Interviewer: What is the target?

Designer: It is a DUF6894 domain-containing protein from Tardiphaga robiniae, possibly just one domain of it. The site spans strands, loops and a helical face, combining hydrophobic side chains with several acidic ones.

Interviewer: The target sequence is: MTVMTLYEFNIEDGVVVSGASCECTSMAEAHALALRLAFQLARDEPEMIGRGCAISVKSEDSLERRRVEIDDVNRRYLAH

The starting antibody Fv is: VH: EVQLVESGGGLVQPGGSLRLSCAASGFDIELFAMHWVRQAPGKGLEWVAAINNLSGETYYADSVKGRFTISADTSKNTAYLQMNSLRAEDTAVYYCSRSFLNRGLNVWGQGTLVTVSS VL: DIQMTQSPSSLSASVGDRVTITCRASQDISLRLAWYQQKPGKAPKLLIYSASRLRSGVPSRFSGSRSGTDFTLTISSLQPEDFATYYCQQYYSSLWTFGQGTKVEIK

Predicted starting complex, target first:
Amino acid sequence: MTVMTLYEFNIEDGVVVSGASCECTSMAEAHALALRLAFQLARDEPEMIGRGCAISVKSEDSLERRRVEIDDVNRRYLAH
Amino acid sequence: EVQLVESGGGLVQPGGSLRLSCAASGFDIELFAMHWVRQAPGKGLEWVAAINNLSGETYYADSVKGRFTISADTSKNTAYLQMNSLRAEDTAVYYCSRSFLNRGLNVWGQGTLVTVSS
Amino acid sequence: DIQMTQSPSSLSASVGDRVTITCRASQDISLRLAWYQQKPGKAPKLLIYSASRLRSGVPSRFSGSRSGTDFTLTISSLQPEDFATYYCQQYYSSLWTFGQGTKVEIK
Repeated sequence: MTVMTLYEFNIEDGVVVSGASCECTSMAEAHALALRLAFQLARDEPEMIGRGCAISVKSEDSLERRRVEIDDVNRRYLAH
Repeated sequence: EVQLVESGGGLVQPGGSLRLSCAASGFDIELFAMHWVRQAPGKGLEWVAAINNLSGETYYADSVKGRFTISADTSKNTAYLQMNSLRAEDTAVYYCSRSFLNRGLNVWGQGTLVTVSS
Repeated sequence: DIQMTQSPSSLSASVGDRVTITCRASQDISLRLAWYQQKPGKAPKLLIYSASRLRSGVPSRFSGSRSGTDFTLTISSLQPEDFATYYCQQYYSSLWTFGQGTKVEIK
């Protein structure tokens, strides 16, 4: 039996925090989704590259947190 | 090359039904919220409905609640608006648009005209 | 619902003029405010989001600012291609609302 937990995915751009929630089975799954969201943010808002913008993830039922910087994801894409 | 294309508009009698489609290309709607915004002839923009494909949550303007249903089929990369019990005041161009994590409506389709008239 | 009161409803200005359009929210919406440009027969186009963030590809003569619940779109030097209707829109609540629009006419 698989337990689904609600995770909050927020854009942190130094000014505005905005985001959405999604049910995931683990922080590993949520982190993989955050990588996809970070890549999409870099494509969707190229004006935000180089500004320390990130996708943050937090679980509703624990203190576990993750952070994915769009510059790191974008750099990895451009390198290859 | 990110694109939204609406279809399904036309002439319908009051009380009738129509289903609008919004086909997306160049991106995966699974990561986005999809929106319908309408504009009556000579009037301003009115937000109608949204579906957040990450959470599955749907939202409706009071003017259409109970009559319209927004949905999405991510396998077809398409969003839909089922419009029932149509009224003359629903006459408008209906635009499909998208938002990424609640950051405005950054891509719009060309619109499809719905005319509700006897 | 959050009401967005936009003013003026229309204005006429000359090429090169500084144009200011205002939008007032009925409650605090943080910085969750967008500005759109719409030309006749066309879909709206996003100019500014997060109150002041200029969308890539939008000319730098466009700018946005916030003071409390008052938001301002400024065109520093109006160009002939800026003849359009402009809308503000809040996305703070789950029920999004637009201002009534401001038609900008070039003299």

How are its mutants judged?

Designer: All structures and binding effects come from computation, with none measured. Each mutant is compared with the incumbent, the best design so far. Numbering is sequential along each chain. Binder residues carry VH or VL, and the others are the target's.

Interviewer: VH Leu101 in CDR-H3 rests against Ile11 and Gly19, and its backbone hydrogen-bonds to Ser18. What does VH L101G do?

Designer: Predicted affinity falls sharply. Glycine only grazes those residues, and the pose shifts, costing contacts with Leu33 and rearranging those with Gln40. The leucine probably helps seat the loop against the strands.

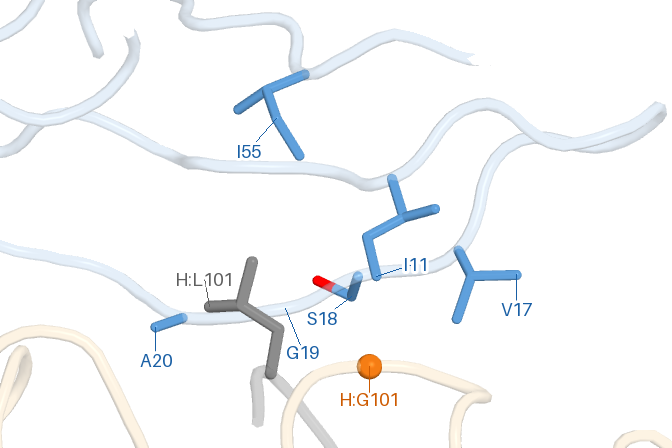
VH L101G is shown near Ile11, Ser18 and Gly19, with the old side chain gray, the new one orange and target residues blue. The close-ups each come from a single predicted structure, whose polar contacts are dashed; the text counts only contacts that most of the models share.

Interviewer: VH Arg103 touches Ile11 and forms salt bridges with Asp13 and Glu45. What about VH R103Y?

Designer: It is predicted to be tolerated, without gain, so the incumbent stays. Tyrosine hydrogen-bonds to Glu45 and, through its backbone, to Ser18, which may offset the lost salt bridges.

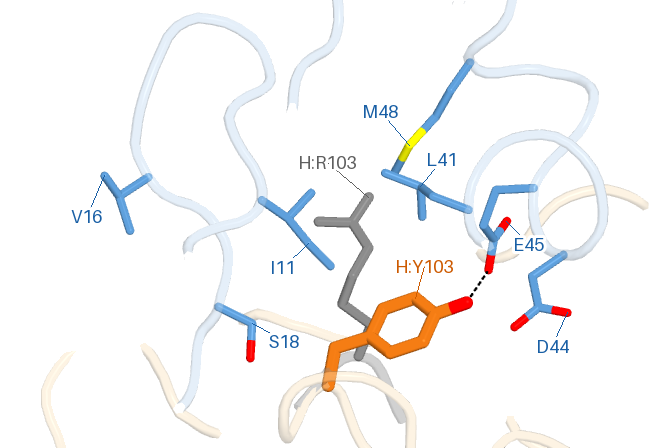
VH R103Y is shown with target Ile11, Ser18 and Glu45.

Interviewer: VH Asp28 in CDR-H1 just brushes Arg36. How does VH D28I fare?

Designer: It is computed to be unfavorable. Isoleucine finds no lasting partner, and VL contacts with Val15, Val16 and Val17 disappear. A negative charge near Arg36 may help even without close contact.

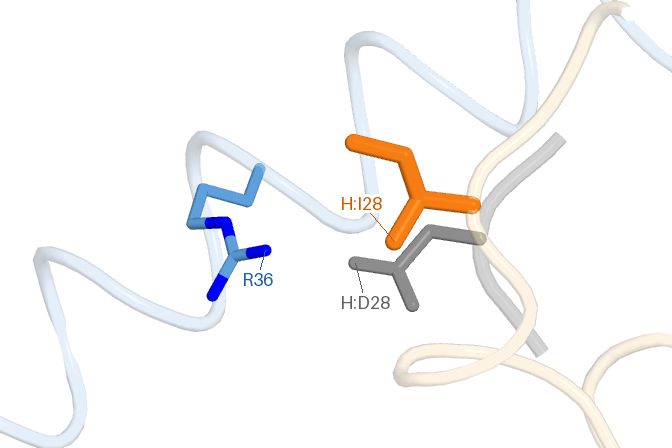
VH D28I is shown beside target Arg36.

Interviewer: VH Phe100 lies against Ile11, Leu37, Gln40 and Leu41. What happens with VH F100A?

Designer: The mutation is predicted to destabilize the complex. Alanine hardly reaches Ile11 and Leu41. Neighboring VH Leu101 picks up Phe9 and Leu37, but apparently cannot replace a ring spanning strand and helix.

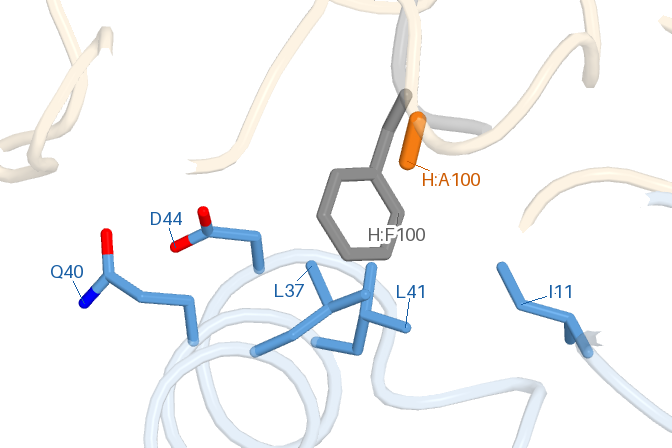
VH F100A is shown with target Ile11, Leu37, Gln40 and Leu41.

Interviewer: And VH L31F, where the leucine meets Arg36, Leu37 and Gln40?

Designer: Predicted affinity falls. The ring trades Gln40 for Leu33, while VH Leu54 loses its own contact with Leu33. The larger side chain seems to fit this stretch of helix less well.

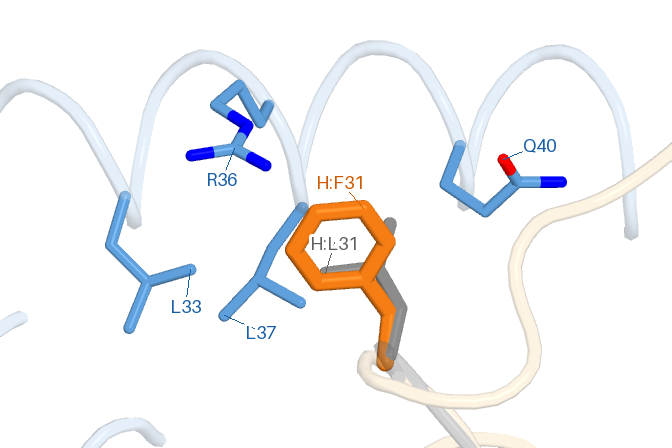
VH L31F is shown with target Leu33, Arg36, Leu37 and Gln40.

Interviewer: What does VH F100Y do to the ring's contacts with Ile11, Leu37, Gln40 and Leu41?

Designer: It is predicted to be severely damaging. Tyrosine keeps only Leu41 of those partners, lying instead against Asp44 and Glu45 and hydrogen-bonding to Asp44. Burying a hydroxyl is costly, which may drive the ring from its hydrophobic seat.

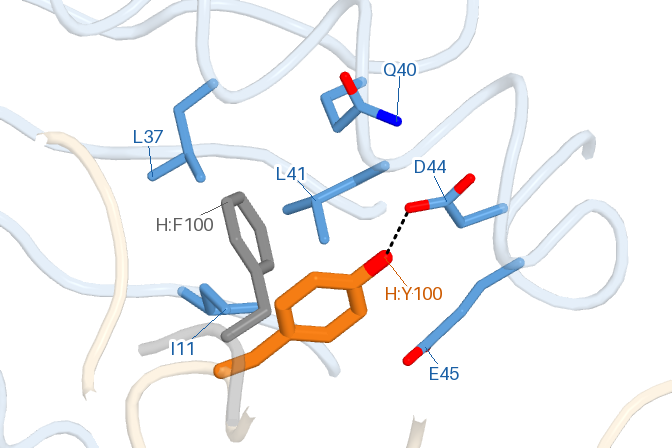
VH F100Y is shown with target Leu37, Leu41, Asp44 and Glu45.

Interviewer: VH Ser55 in CDR-H2 has a glancing contact with Ser21. What comes of VH S55L?

Designer: It is computed to be strongly unfavorable. Leucine settles against Ser21, and VH Leu31 loses Gln40. Those modest changes do not explain so large an effect.

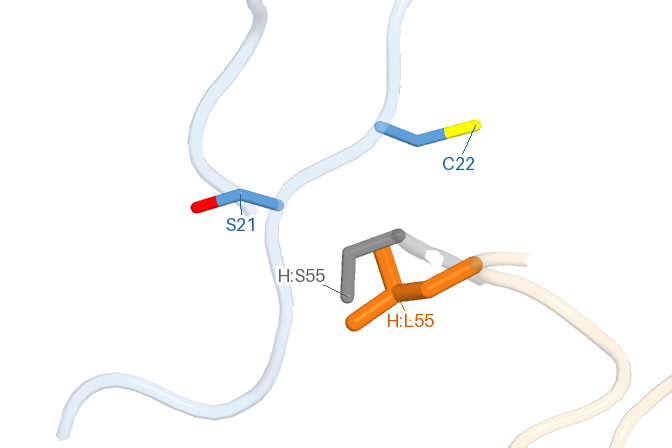
VH S55L is shown beside target Ser21 and Cys22.

Interviewer: VL Arg53 in CDR-L2 touches Met48, forms a salt bridge with Asp13 and hydrogen-bonds to its backbone. What about VL R53I?

Designer: Predicted affinity rises, and this mutant becomes the incumbent. Isoleucine keeps Met48 but gives up both bonds to Asp13. Perhaps those bonds scarcely repay the cost of desolvating and ordering an arginine, while a compact hydrophobic group suits the methionine.

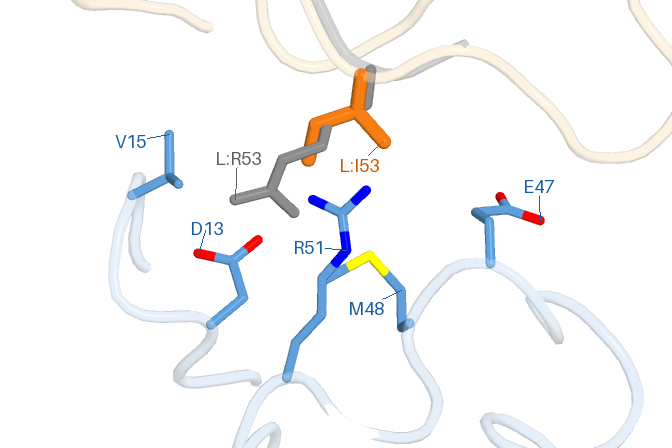
VL R53I is shown with target Asp13, Val15 and Met48.

Interviewer: How does VH F100M fare, replacing the ring between Ile11 and the helix?

Designer: It is predicted to be damaging. Methionine holds Leu37, Gln40 and Leu41 but loses Ile11, and VH Asn102 loses its hydrogen bond to the Gly19 backbone. A flexible chain probably fills this space less well than a flat ring.

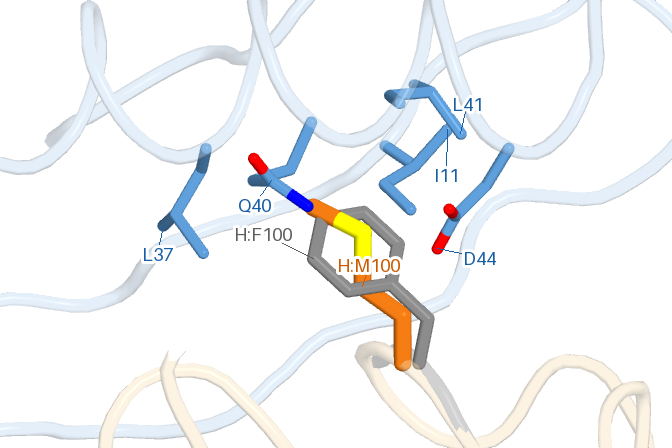
VH F100M is shown with target Ile11, Leu37, Gln40 and Leu41.

Interviewer: VL Arg32 in CDR-L1 contacts Val16 and Ser18 and hydrogen-bonds to the Val17 backbone. And VL R32Y?

Designer: Predicted affinity is essentially unchanged, so arginine stays. Tyrosine loses Ser18 but preserves the Val16 contact and the backbone bond, suggesting that these matter more than the charge.

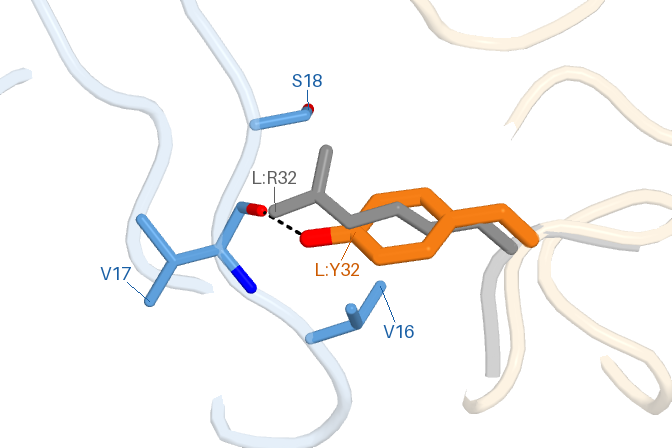
VL R32Y is shown with target Val16, Val17 and Ser18.

Interviewer: What does VH L101F do where leucine meets Ile11, Ser18 and Gly19?

Designer: It is predicted to stabilize the complex, and joins VL R53I in the incumbent. The phenylalanine covers those residues and also reaches Phe9, Ala20 and Leu37. VH Arg103 gains a hydrogen bond to Ser18, though the bonds from VH positions 101 and 102 are lost. Fuller hydrophobic packing is the likely reason, consistent with the glycine result.

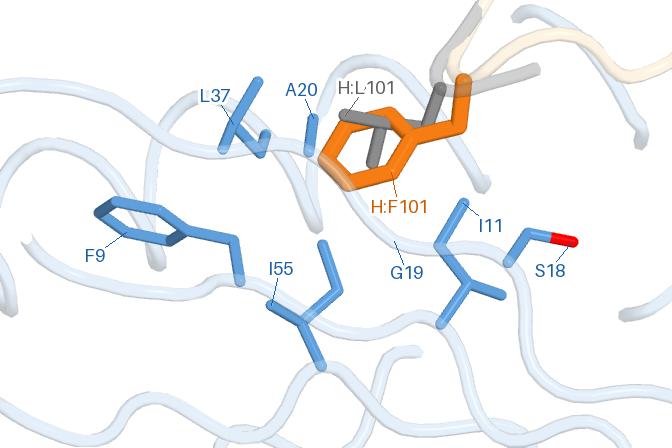
VH L101F is shown with target Phe9, Ile11, Gly19, Ala20 and Leu37.

Interviewer: VL Arg55 pairs with Glu47 and hydrogen-bonds to the Asp44 backbone. What happens with VL R55K?

Designer: It is computed to be neutral and is not kept. Lysine makes both interactions, so either positive side chain appears to serve.

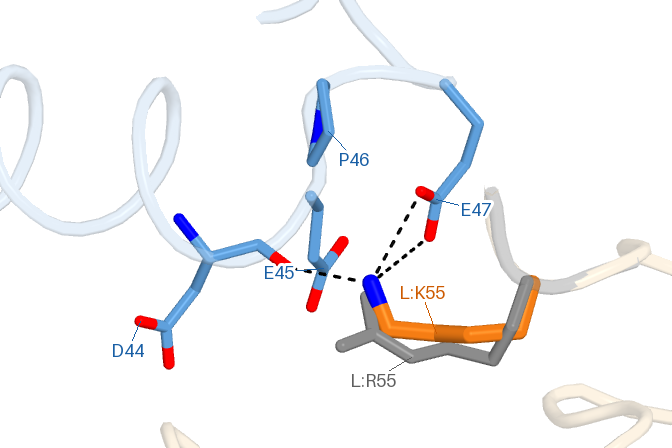
VL R55K is shown with target Asp44 and Glu47.

Interviewer: In the incumbent, VH Leu54 only skims Ala20, Ser21, Cys22, Leu33 and Leu37. What about VH L54I?

Designer: That mutation is computed to be unfavorable. Isoleucine sits more firmly on Cys22, but branching next to the backbone may suit this loop less well than leucine's shape.

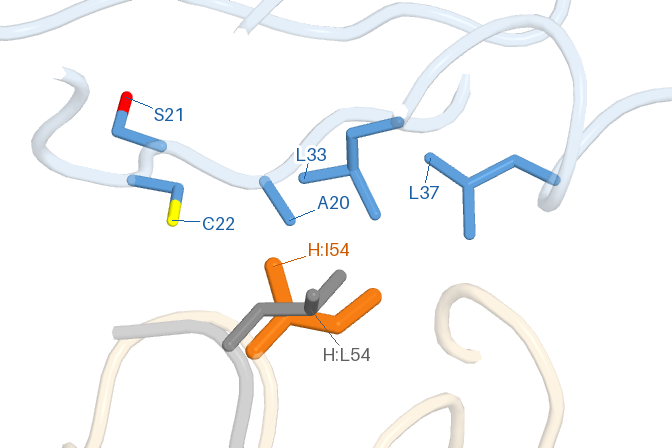
VH L54I is shown with target Ala20, Cys22, Leu33 and Leu37.

Interviewer: VL Trp96 in CDR-L3 has no consistent contact with the target. What does VL W96Y do?

Designer: Predicted affinity falls. Tyrosine has no such contact either, so the interface offers no explanation. Tryptophan might support the pairing of VH and VL.

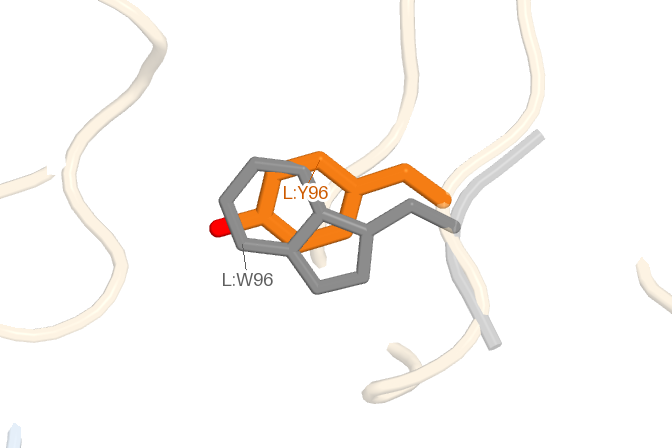
VL W96Y is shown with no target residue near enough to draw.

Interviewer: VL Ser30 lightly touches Val16. How does VL S30Y fare?

Designer: It is predicted to be tolerated, with no advantage, and the incumbent stands. Tyrosine makes no persistent contact, although VL Leu31 and VL Ser50 now meet Val16. The position seems peripheral.

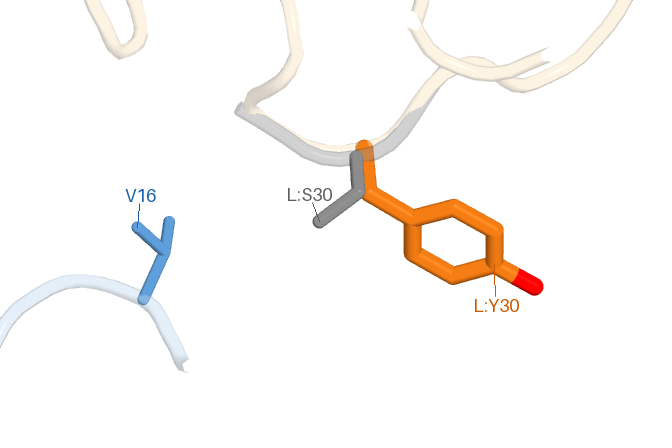
VL S30Y is shown beside target Val16.

Interviewer: And VH L54K, at the leucine lying loosely by Ala20, Ser21, Cys22, Leu33 and Leu37?

Designer: It is predicted to destabilize the complex greatly. Lysine merely grazes Cys22, while VL Arg32 gains a hydrogen bond to Ser18. A charge is probably costly in these largely nonpolar surroundings.

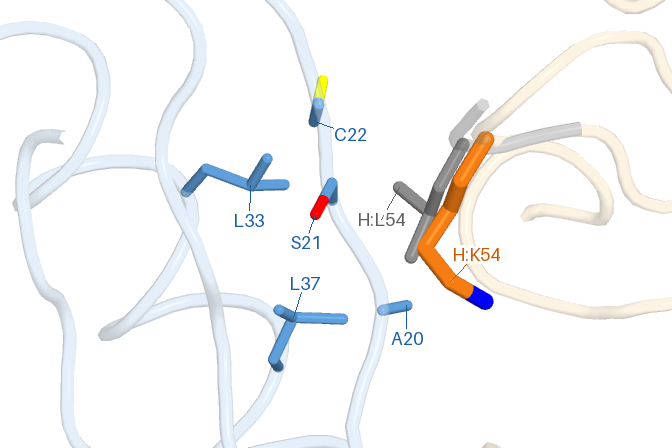
VH L54K is shown with target Ala20, Cys22, Leu33 and Leu37.

Interviewer: Which design is best overall?

Designer: The one carrying VH L101F and VL R53I, which has higher predicted affinity than the start and a confidently modelled interface.

Its sequence is: VH: EVQLVESGGGLVQPGGSLRLSCAASGFDIELFAMHWVRQAPGKGLEWVAAINNLSGETYYADSVKGRFTISADTSKNTAYLQMNSLRAEDTAVYYCSRSFFNRGLNVWGQGTLVTVSS VL: DIQMTQSPSSLSASVGDRVTITCRASQDISLRLAWYQQKPGKAPKLLIYSASILRSGVPSRFSGSRSGTDFTLTISSLQPEDFATYYCQQYYSSLWTFGQGTKVEIK

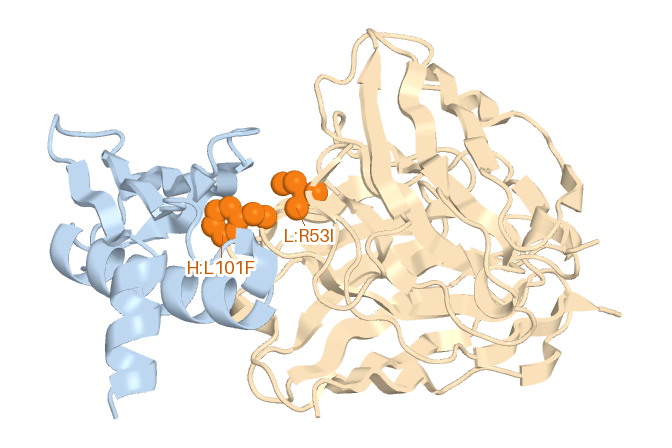
The whole final complex is shown with the target pale blue, the binder pale orange and side chains that differ from the start as orange spheres.

Interviewer: What does this target want from a binder?

Designer: The predictions favor a hydrophobic center, with phenylalanines at VH 100 and 101 covering Phe9, Ile11, Leu37 and Leu41. Beside them they favor leucines at VH 31 and 54, and isoleucine at VL 53 against Val15 and Met48.

Around that center, the modelled charges are complementary. VH Asp28 and VH Glu30 pair with Arg36, VH Arg98 with Asp44, VH Arg103 with Asp13 and Glu45, and VL Arg55 with Glu47. VL Tyr49 hydrogen-bonds to both glutamates. Parts of this rim appear adaptable, accepting tyrosine at VH 103 or VL 32 and lysine at VL 55.

The predictions argue against shrinking either central residue, putting tyrosine or methionine at VH 100, or adding bulk at VH 31 or 55. They also disfavor isoleucine and especially lysine at VH 54, isoleucine at VH 28, and tyrosine at VL 96, so a residue with little target contact is not necessarily free to change.